# Fitting a minibinder to the cation-independent mannose-6-phosphate receptor

An arginine projects from a loop of the target, offering a positive charge that a binder can meet with a carboxylate. The target is a portion of the human cation-independent mannose-6-phosphate receptor containing its fibronectin type-II domain, and the binder is a helical protein of 89 residues.

Target sequence: DGCTLTDEQLLYSFNLSSLSTSTFKVTRDSRTYSVGVCTFAVGPEQGGCKDGGVCLLSGTKGASFGRLQSMKLDYRHQDEAVVLSYVNGDRCPPETDDGVPCVFPFIFNGKSYEECIIESRAKLWCSTTADYDRDHEWGFCRHSNSYRTSSIIFKCDEDEDIGRPQVFSEVRGCDVTFEWKTKVVCPP

Starting binder: SNMTFKEALERIKALIEAGEISEGYLPHVETLLSMSGDPLADKQAEAFADGNRYEADQLLEAVLRNNGEPEEDVDFYVEMLSILQEKIQ

Predicted complex (target, then binder):
């Protein structure tokens, strides 16, 4: 069973299977994530986020913060926490060569764009404001092979039943970490 | 459903000719088409269709390097094809 973790120092097996029967929605700063524990974060009707274990939802679209197939469970002894991670999600959002975030959507020649474009230039570029036609602020896109990742840090809390995840940190739309206090990971 | 590497690029090229994708991509698409005989090319297309973007990117890097593409251009082609393959899904 892929939703269990045996720790040889504790001589104990953590079983997270009870958390895999549903998905959990978590919102921070108007961003809504769907979180799956050992299961897909979204059903087939959701656009984007195919096979994702954690998804950032945007209407009918979604961005994967790691594939279910990449799931790993580890025990972090120094923090007494079970850590579930997903990797190999969607590409991280682009920045310009100078490290300035691209702004999407942006207007160029009266059209709206949701990704780096090549129009009128020989390399991929983006606007650093929402309106290139007005501001003319832009840069070449930094070609990064970075992929979105996520982690869920489960902490024992005897006063909780199953609990729920909360966003602990976010890094440039590229990595998200949740903290989840729950009785499910308490040793006997 | 299972487009080969060459079939995907030919469809992208048709969209460029129809004005639905920027003409600026055309020289680069032609460069990738010239590599469609590489034994890893169709494996890249399979990995992309399977949703394994990391593996698809690694396979494209190998195709580019096998065919002598300068190292400074490899990441550009990887990002470009990722964008374009999404448009034809």
């Amino acid at each position: 069973d892929g939703c269990t973790l045996t720790d040889e120092q504790l001589l104990y097996s953590f079983n997270l299977s009870s958390l895999s029967t549903s998905t959990f929605k978590v919102t921070r700063d108007s961003r809504t994530y769907s979180v799956g524990v050992c299961t897909f974060a979204v059903g087939p009707e959701q656009g984007g986020c195919k096979d994702g274990g954690v998804c950032l939802l945007s209407g009918t679209k979604g961005a994967s913060f790691g594939r279910l197939q990449s799931m790993k469970l580890d025990y972090r002894h120094q923090d007494e926490a079970v850590v579930l991670s997903y990797v190999n999600g969607d590409r991280c959002p682009p920045e310009t060569d100078d490290g300035v975030p691209c702004v999407f959507p942006f207007i160029f020649n009266g059209k709206s764009y949701e990704e780096c474009i090549i129009e009128s230039r020989a390399k991929l570029w983006c606007s650093t404001t929402a309106d290139y036609d007005r501001d003319h602020e832009w840069g070449f896109c930094r070609h990064s092979n970075s992929y979105r990742t996520s982690s869920i840090i489960f902490k024992c809390d005897e006063d909780e039943d199953i609990g729920r995840p909360q966003v602990f940190s976010e890094v440039r739309g590229c990595d998200v970490t949740f903290e989840w206090k729950t009785k499910v990971v308490c040793p006997p | 459903s299972n487009m080969t590497f060459k079939e995907a690029l030919e469809r992208i090229k048709a969209l460029i000719e129809a004005g639905e994708i920027s003409e600026g991509y055309l020289p680069h698409v032609e460069t990738l088409l010239s590599m469609s005989g590489d034994p890893l090319a169709d494996k890249q297309a399979e990995a992309f269709a399977d949703g394994n973007r990391y593996e698809a990117d690694q396979l494209l890097e190998a195709v580019l390097r096998n065919n002598g593409e300068p190292e400074e251009d490899v990441d550009f082609y990887v990002e470009m094809l990722s964008i374009l393959q999404e448009k034809i899904q």

All structures and binding changes here are computed predictions of how each variant meets the target, and none is measured.

At the start, that arginine, R91, forms a salt bridge with binder D57. Binder Y25, F76 and I83 gather around target L124, while binder E79 hydrogen-bonds to target H143. Each round alters the best design so far, called the incumbent.

## Round 1. Position 79

With E to W at position 79, predicted binding is weaker than in the incumbent. The glutamate lies against target L124 and hydrogen-bonds to H143. Tryptophan gives up both interactions, although it still touches H143 and spreads along target residues R91 to P94. The added surface apparently fails to repay the loss, and the starting design stays.

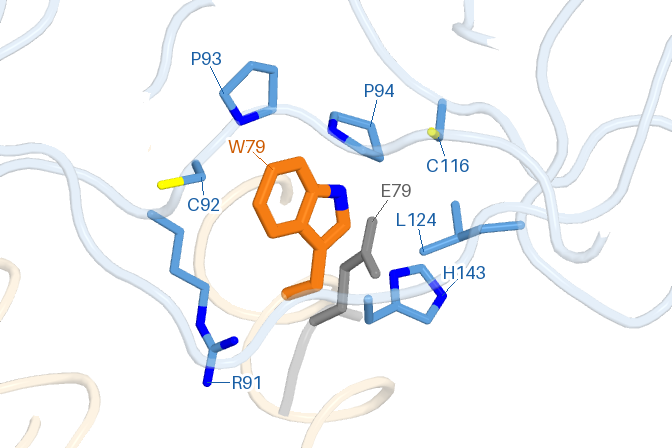
E to W at position 79, with the old side chain gray, the new one orange and target residues, including R91, L124 and H143, blue. Here and below, any dashes link polar atoms that lie close in one sampled model; the description keeps to bonds found in a majority of the models.

## Round 2. Positions 25, 57 and 79

Against the incumbent, Y to W at position 25, D to Y at position 57 and E to F at position 79 together likely lose on predicted binding. The binder shifts to a different pose, with W25 near target T39 and F40, and F79 near target L68 and M71. Y57 has no steady partner to replace target R91 and Y147. Removing the carboxylates may unsettle the original placement, but no substitution is isolated and none is kept.

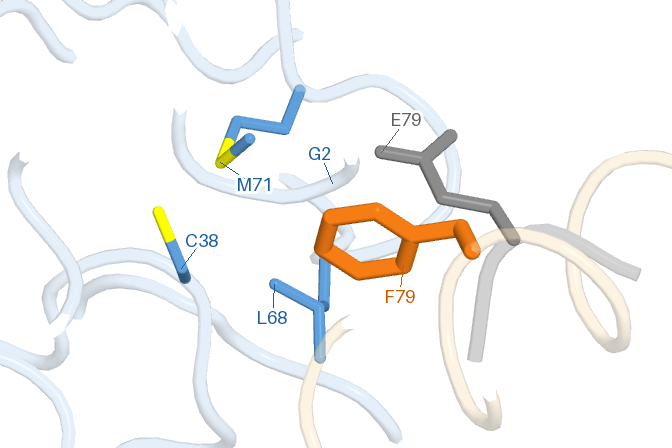
E to F at position 79, with the old binder laid onto the new pose beside target G2, C38, L68 and M71.

## Round 3. Position 24

Applied to this binder, G to D at position 24 is predicted to be neutral. Aspartate rests against target I118, which glycine only grazes. Elsewhere, binder H28 and F76 reach target R121, while binder Y25 and I83 leave target L124. Gains and losses may cancel, and the incumbent stands.

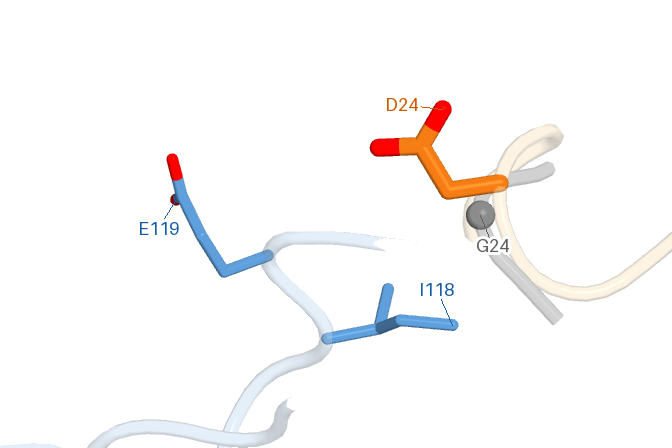
G to D at position 24, with target I118 and E119.

## Round 4. Positions 53, 78 and 79

The binder bearing R to Q at position 53, V to I at position 78 and E to D at position 79 is expected to engage the target slightly more tightly than the incumbent. D79 leaves target L124 but keeps the hydrogen bond to H143 and adds a salt bridge to R91. Neutral Q53 touches target R91 where the arginine had no steady contact, and I78 remains peripheral. Better charge matching is a plausible cause, and all three substitutions carry forward.

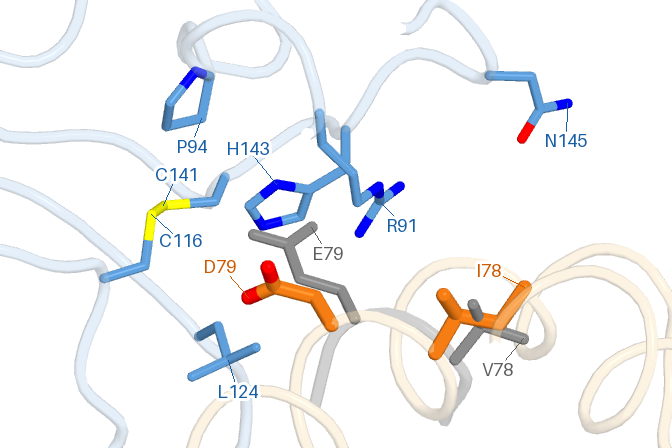
E to D at position 79 and V to I at position 78, near target R91, L124 and H143.

## Round 5. Position 79

Modelled with the target, the variant with D to E at position 79 is probably a weaker binder. This reversal preserves the charge but adds a methylene. Glutamate leans on target L124 and H143, losing the R91 salt bridge and the H143 hydrogen bond. The shorter side chain seems to place its carboxylate better, and D79 stays.

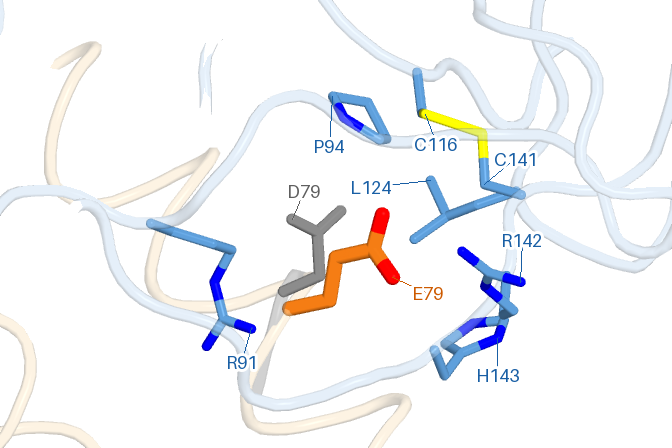
D to E at position 79, among target R91, L124 and H143.

## Round 6. Positions 54 and 78

Set against the incumbent, the variant with Y to L at position 54 and I to R at position 78 is indistinguishable in predicted binding. Leucine keeps contact with target Y147 but loses N88. R78 hydrogen-bonds to target N145 while bringing a positive charge close to R91, so repulsion may offset the gain. Neither substitution is kept.

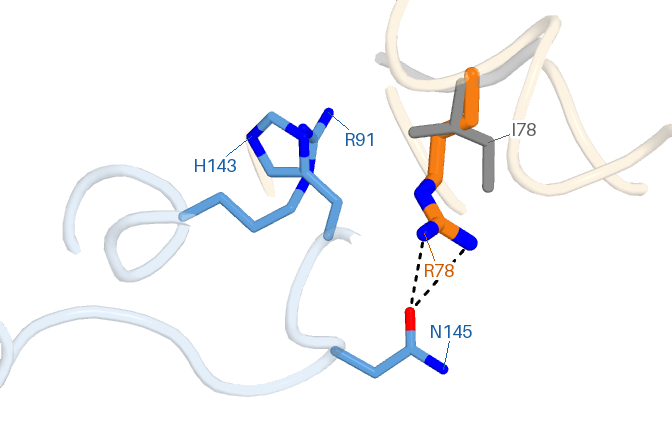
I to R at position 78, with target R91, H143 and N145.

## Round 7. Position 24

With G to D at position 24, the computed association is stronger than in the incumbent. Aspartate again meets target I118, now without the losses of round 3. Binder F76 also reaches target A122, and binder S82 hydrogen-bonds to target R91. The worth of a substitution evidently depends on the surrounding sequence. D24 joins the incumbent.

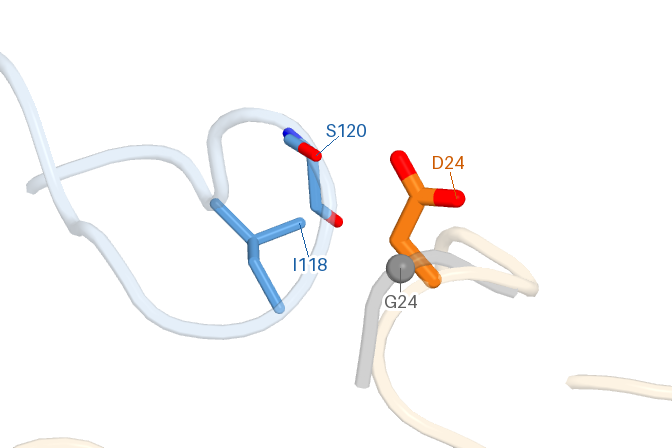
G to D at position 24, with target I118 and S120.

## Round 8. Positions 52 and 79

N to W at position 52 with D to H at position 79 likely loses to the incumbent on modelled binding. Tryptophan lies against target R67, as asparagine does. Histidine retains a hydrogen bond to target H143 and touches C116 and L124, but lacks the negative charge to pair with R91. That missing salt bridge is a reasonable suspect, though the effects are not separated. Both substitutions are dropped.

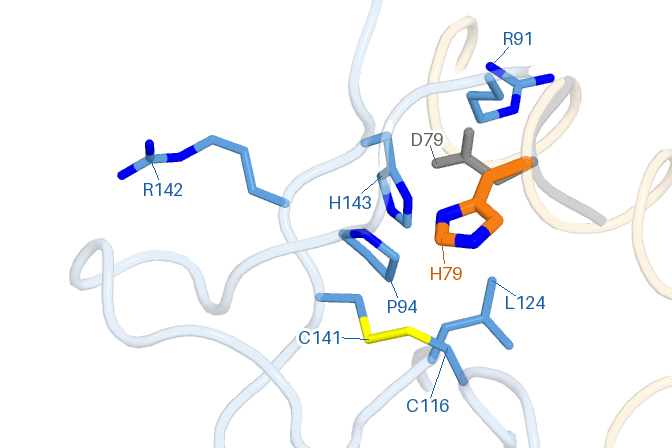
D to H at position 79, near target R91, C116, L124 and H143.

## Round 9. Positions 28 and 54

Together, H to Y at position 28 and Y to Q at position 54 are predicted to benefit binding. The larger ring of Y28 reaches target I118, and its hydrogen bond goes to the backbone of A122, where histidine used that of R121. Tyrosine can thus cover nonpolar surface while satisfying a polar group. Q54 keeps the old contacts with target N88 and Y147. Both carry forward, with the credit as yet undivided.

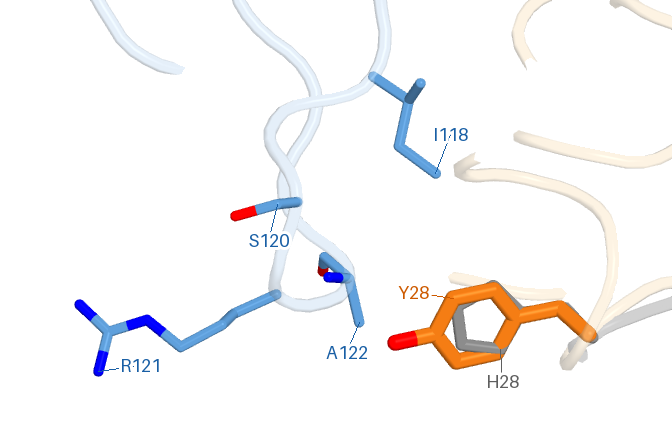
H to Y at position 28, with target I118, S120, R121 and A122.

## Round 10. Positions 25, 78 and 83

A binder with Y to V at position 25, I to E at position 78 and I to Y at position 83 is predicted to hold the target far less tightly. V25 no longer reaches target L124, although E78 gains a hydrogen bond to target H143 and Y83 extends to target I117 and I118. Binder D24 and Y28 leave I118, Y28 loses its backbone hydrogen bond, and binder E86 nears the like charge of target E115. The set appears to disturb the hydrophobic cluster and is discarded.

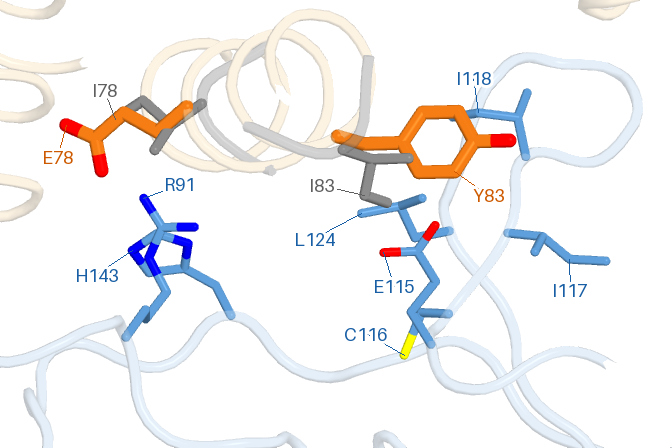
I to Y at position 83 and I to E at position 78, near target E115, I118, L124 and H143.

## Round 11. Position 54

In the modelled complex, Q to Y at position 54 seemingly gives a weaker binder. Either residue touches target N88 and Y147, but with tyrosine the backbone hydrogen bond from binder D50 to target R67 disappears. The reversal suggests that glutamine contributes to the gain in round 9, though its own contacts do not show why. Q54 stays.

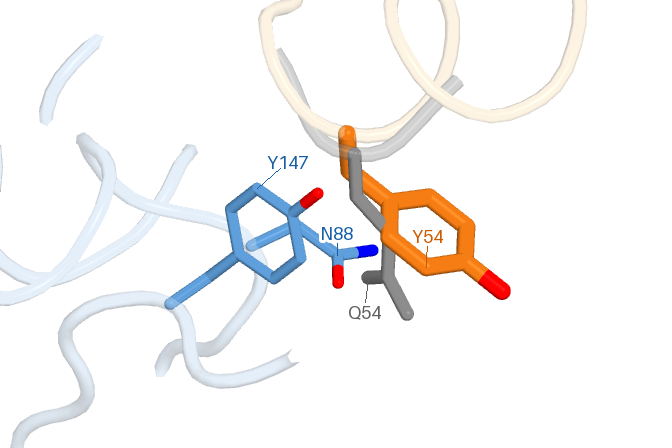
Q to Y at position 54, with target N88 and Y147.

## Round 12. Positions 24 and 52

Compared with the incumbent, D to T at position 24 plus N to D at position 52 gives much the same computed binding. Threonine keeps target I118 but loses S120. D52 trades a hydrogen bond to target N88 for a salt bridge to R67. Charged groups pay to shed water, which may limit the profit from that trade. The incumbent is unchanged.

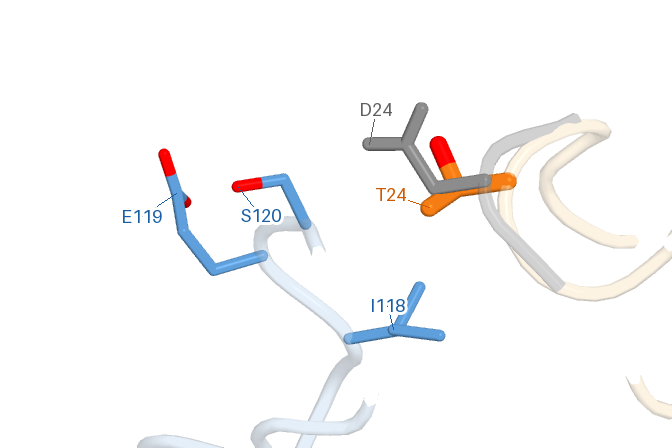
D to T at position 24, with target I118, E119 and S120.

## Round 13. Position 49

With A to E at position 49, predicted binding is about as strong as in the incumbent. Glutamate, like alanine, only brushes target K50 despite their opposite charges. The new salt bridge to that lysine comes from binder D50, while binder I83 loses target E115. A49 is retained.

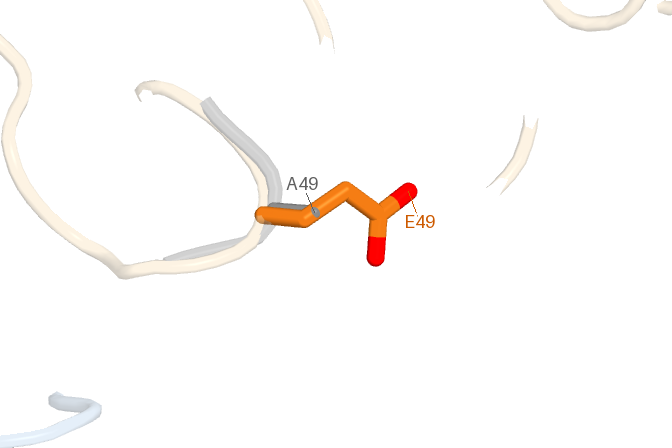
A to E at position 49, with no target residue close enough to be drawn.

## Round 14. Positions 54 and 78

Q to Y at position 54 with I to V at position 78 likely ties the incumbent on predicted binding. Position 54 still meets target N88 and Y147, and position 78 still meets target H143. New links from binder G51 to target R67 and from binder E86 to target K61 may offset the cost of tyrosine seen in round 11. Neither substitution is adopted.

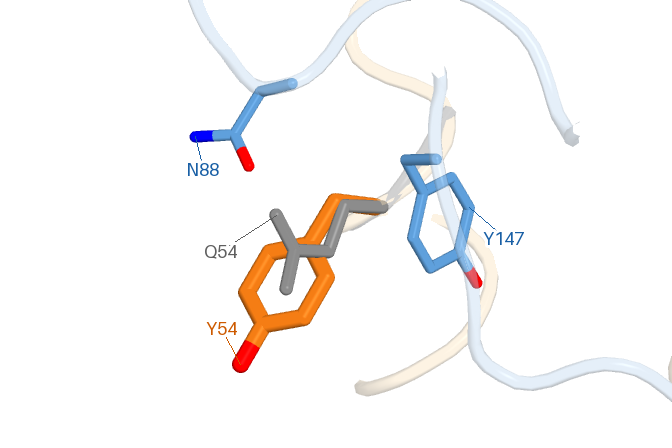
Q to Y at position 54, beside target N88 and Y147.

## Round 15. Positions 49 and 78

Applied together, A to V at position 49 and I to V at position 78 are predicted to be strongly detrimental. V49 gains a backbone hydrogen bond to target K50, and V78 keeps target H143. Further away, binder D24, Y28 and I83 lose target S120, I118 and C116, respectively. Branched valine suits a helix less well than alanine, but the local contacts do not explain so large a decline. The incumbent stays.

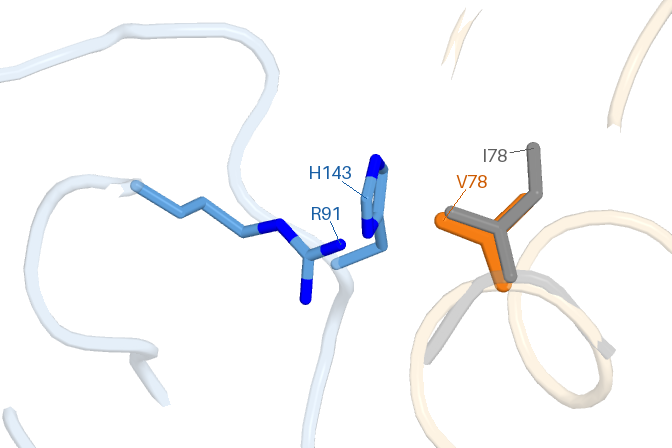
I to V at position 78, with target R91 and H143.

## Round 16. Positions 24, 25 and 57

The binder bearing D to S at position 24, Y to V at position 25 and D to L at position 57 is expected to engage far less tightly. It cannot be placed reliably on the target, so its new contacts are unknown. Leucine cannot reproduce the polar bonds of D57 to target R91 and Y147, and valine offers less surface than Y25 to target I118 and L124. Either loss could matter, and the set is rejected.

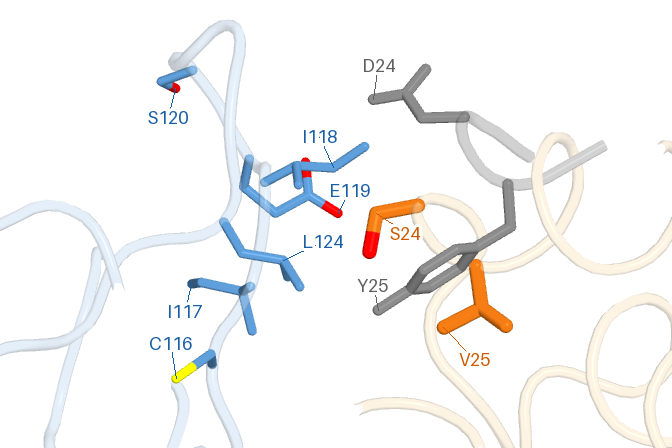
D to S at position 24 and Y to V at position 25, with target I118, S120 and L124.

## Round 17. Position 24

Modelled in complex, the variant with D to G at position 24 seems no different as a binder. Glycine loses target S120 and scarcely reaches I118, while binder S82 gains a hydrogen bond to target R91. Perhaps aspartate matters less now that binder Y28 also covers I118. The tie leaves D24 in place.

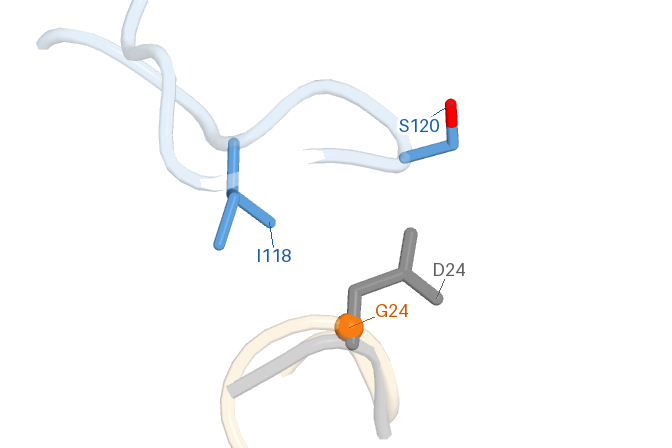
D to G at position 24, with target I118 and S120.

## Round 18. Position 78

Set against the incumbent, I to A at position 78 gives inferior predicted binding. Isoleucine rests against target H143, which the methyl group of alanine hardly reaches. Contacts gained elsewhere do not rescue the variant, suggesting that some bulk is useful here. I78 is kept.

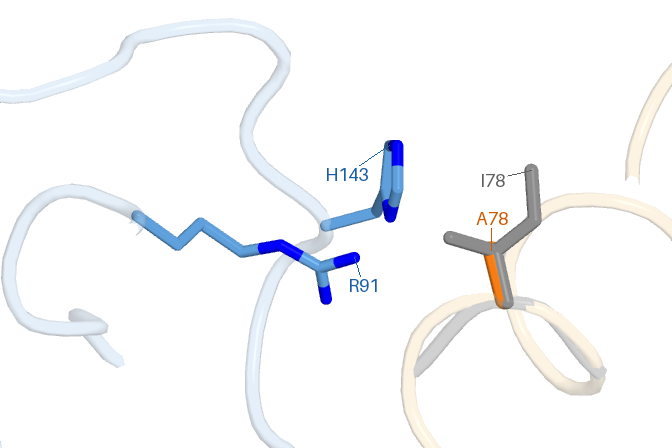
I to A at position 78, with target R91 and H143.

## Round 19. Positions 35, 49 and 79

With M to Y at position 35, A to V at position 49 and D to Q at position 79, computed binding is weaker than in the incumbent. Position 35 remains off the interface and position 49 at its margin. Uncharged Q79 hydrogen-bonds to the backbone of target C141, giving up the H143 hydrogen bond and R91 salt bridge. Binder Y28 also leaves target I118, and binder I83 leaves target C116 and L124. The result fits a preference for D79 without isolating it, and the variant is set aside.

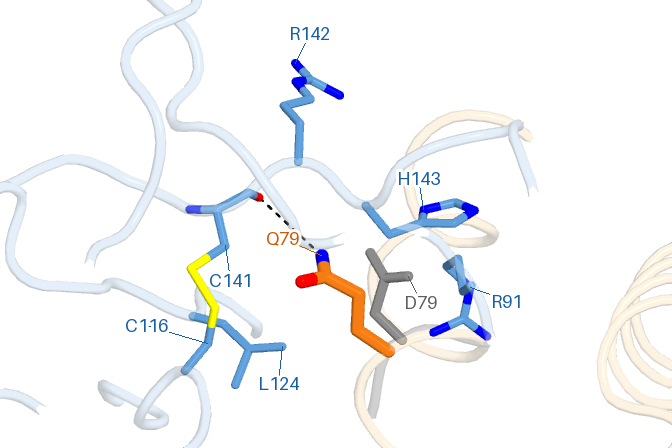
D to Q at position 79, near target R91, L124, C141 and H143.

## The resulting design

The best design overall is the incumbent from round 9, predicted to bind far better than the start and modelled with a confident interface. Its new residues are D24, Y28, Q53, Q54, I78 and D79.

Final binder: SNMTFKEALERIKALIEAGEISEDYLPYVETLLSMSGDPLADKQAEAFADGNQQEADQLLEAVLRNNGEPEEDVDFYIDMLSILQEKIQ

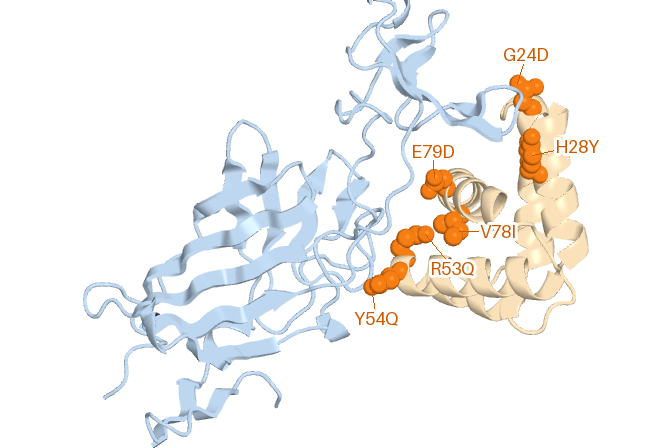
The final complex, with the target pale blue, the binder pale orange and side chains that differ from the start shown as orange spheres.

## What this target wants

The predictions favor short acidic side chains around target R91. Binder D57 links it to target Y147, and binder D79 links it to target H143. Even glutamate is probably inferior at position 79, whereas the case for D57 rests on its contacts and on combined substitutions.

They also favor aromatic and aliphatic cover for target I118, A122 and L124, supplied by binder Y25, Y28, F76 and I83, with binder K87 pairing with target E115 alongside. Isoleucine at position 78 suits target H143, and glutamine at position 54 suits target N88 and Y147, although some paired replacements tie. Binder position 24 is tolerant, with aspartate helping in only one background.

The changes to avoid, on these predictions, are bulky or uncharged residues at binder position 79 and alanine at 78. Valine at 25 or 49 and loss of the acid at 57 also merit caution, since they appear only in losing combinations. The favored binder keeps its carboxylates on target R91 while its hydrophobic side chains stay seated on target I118 and L124.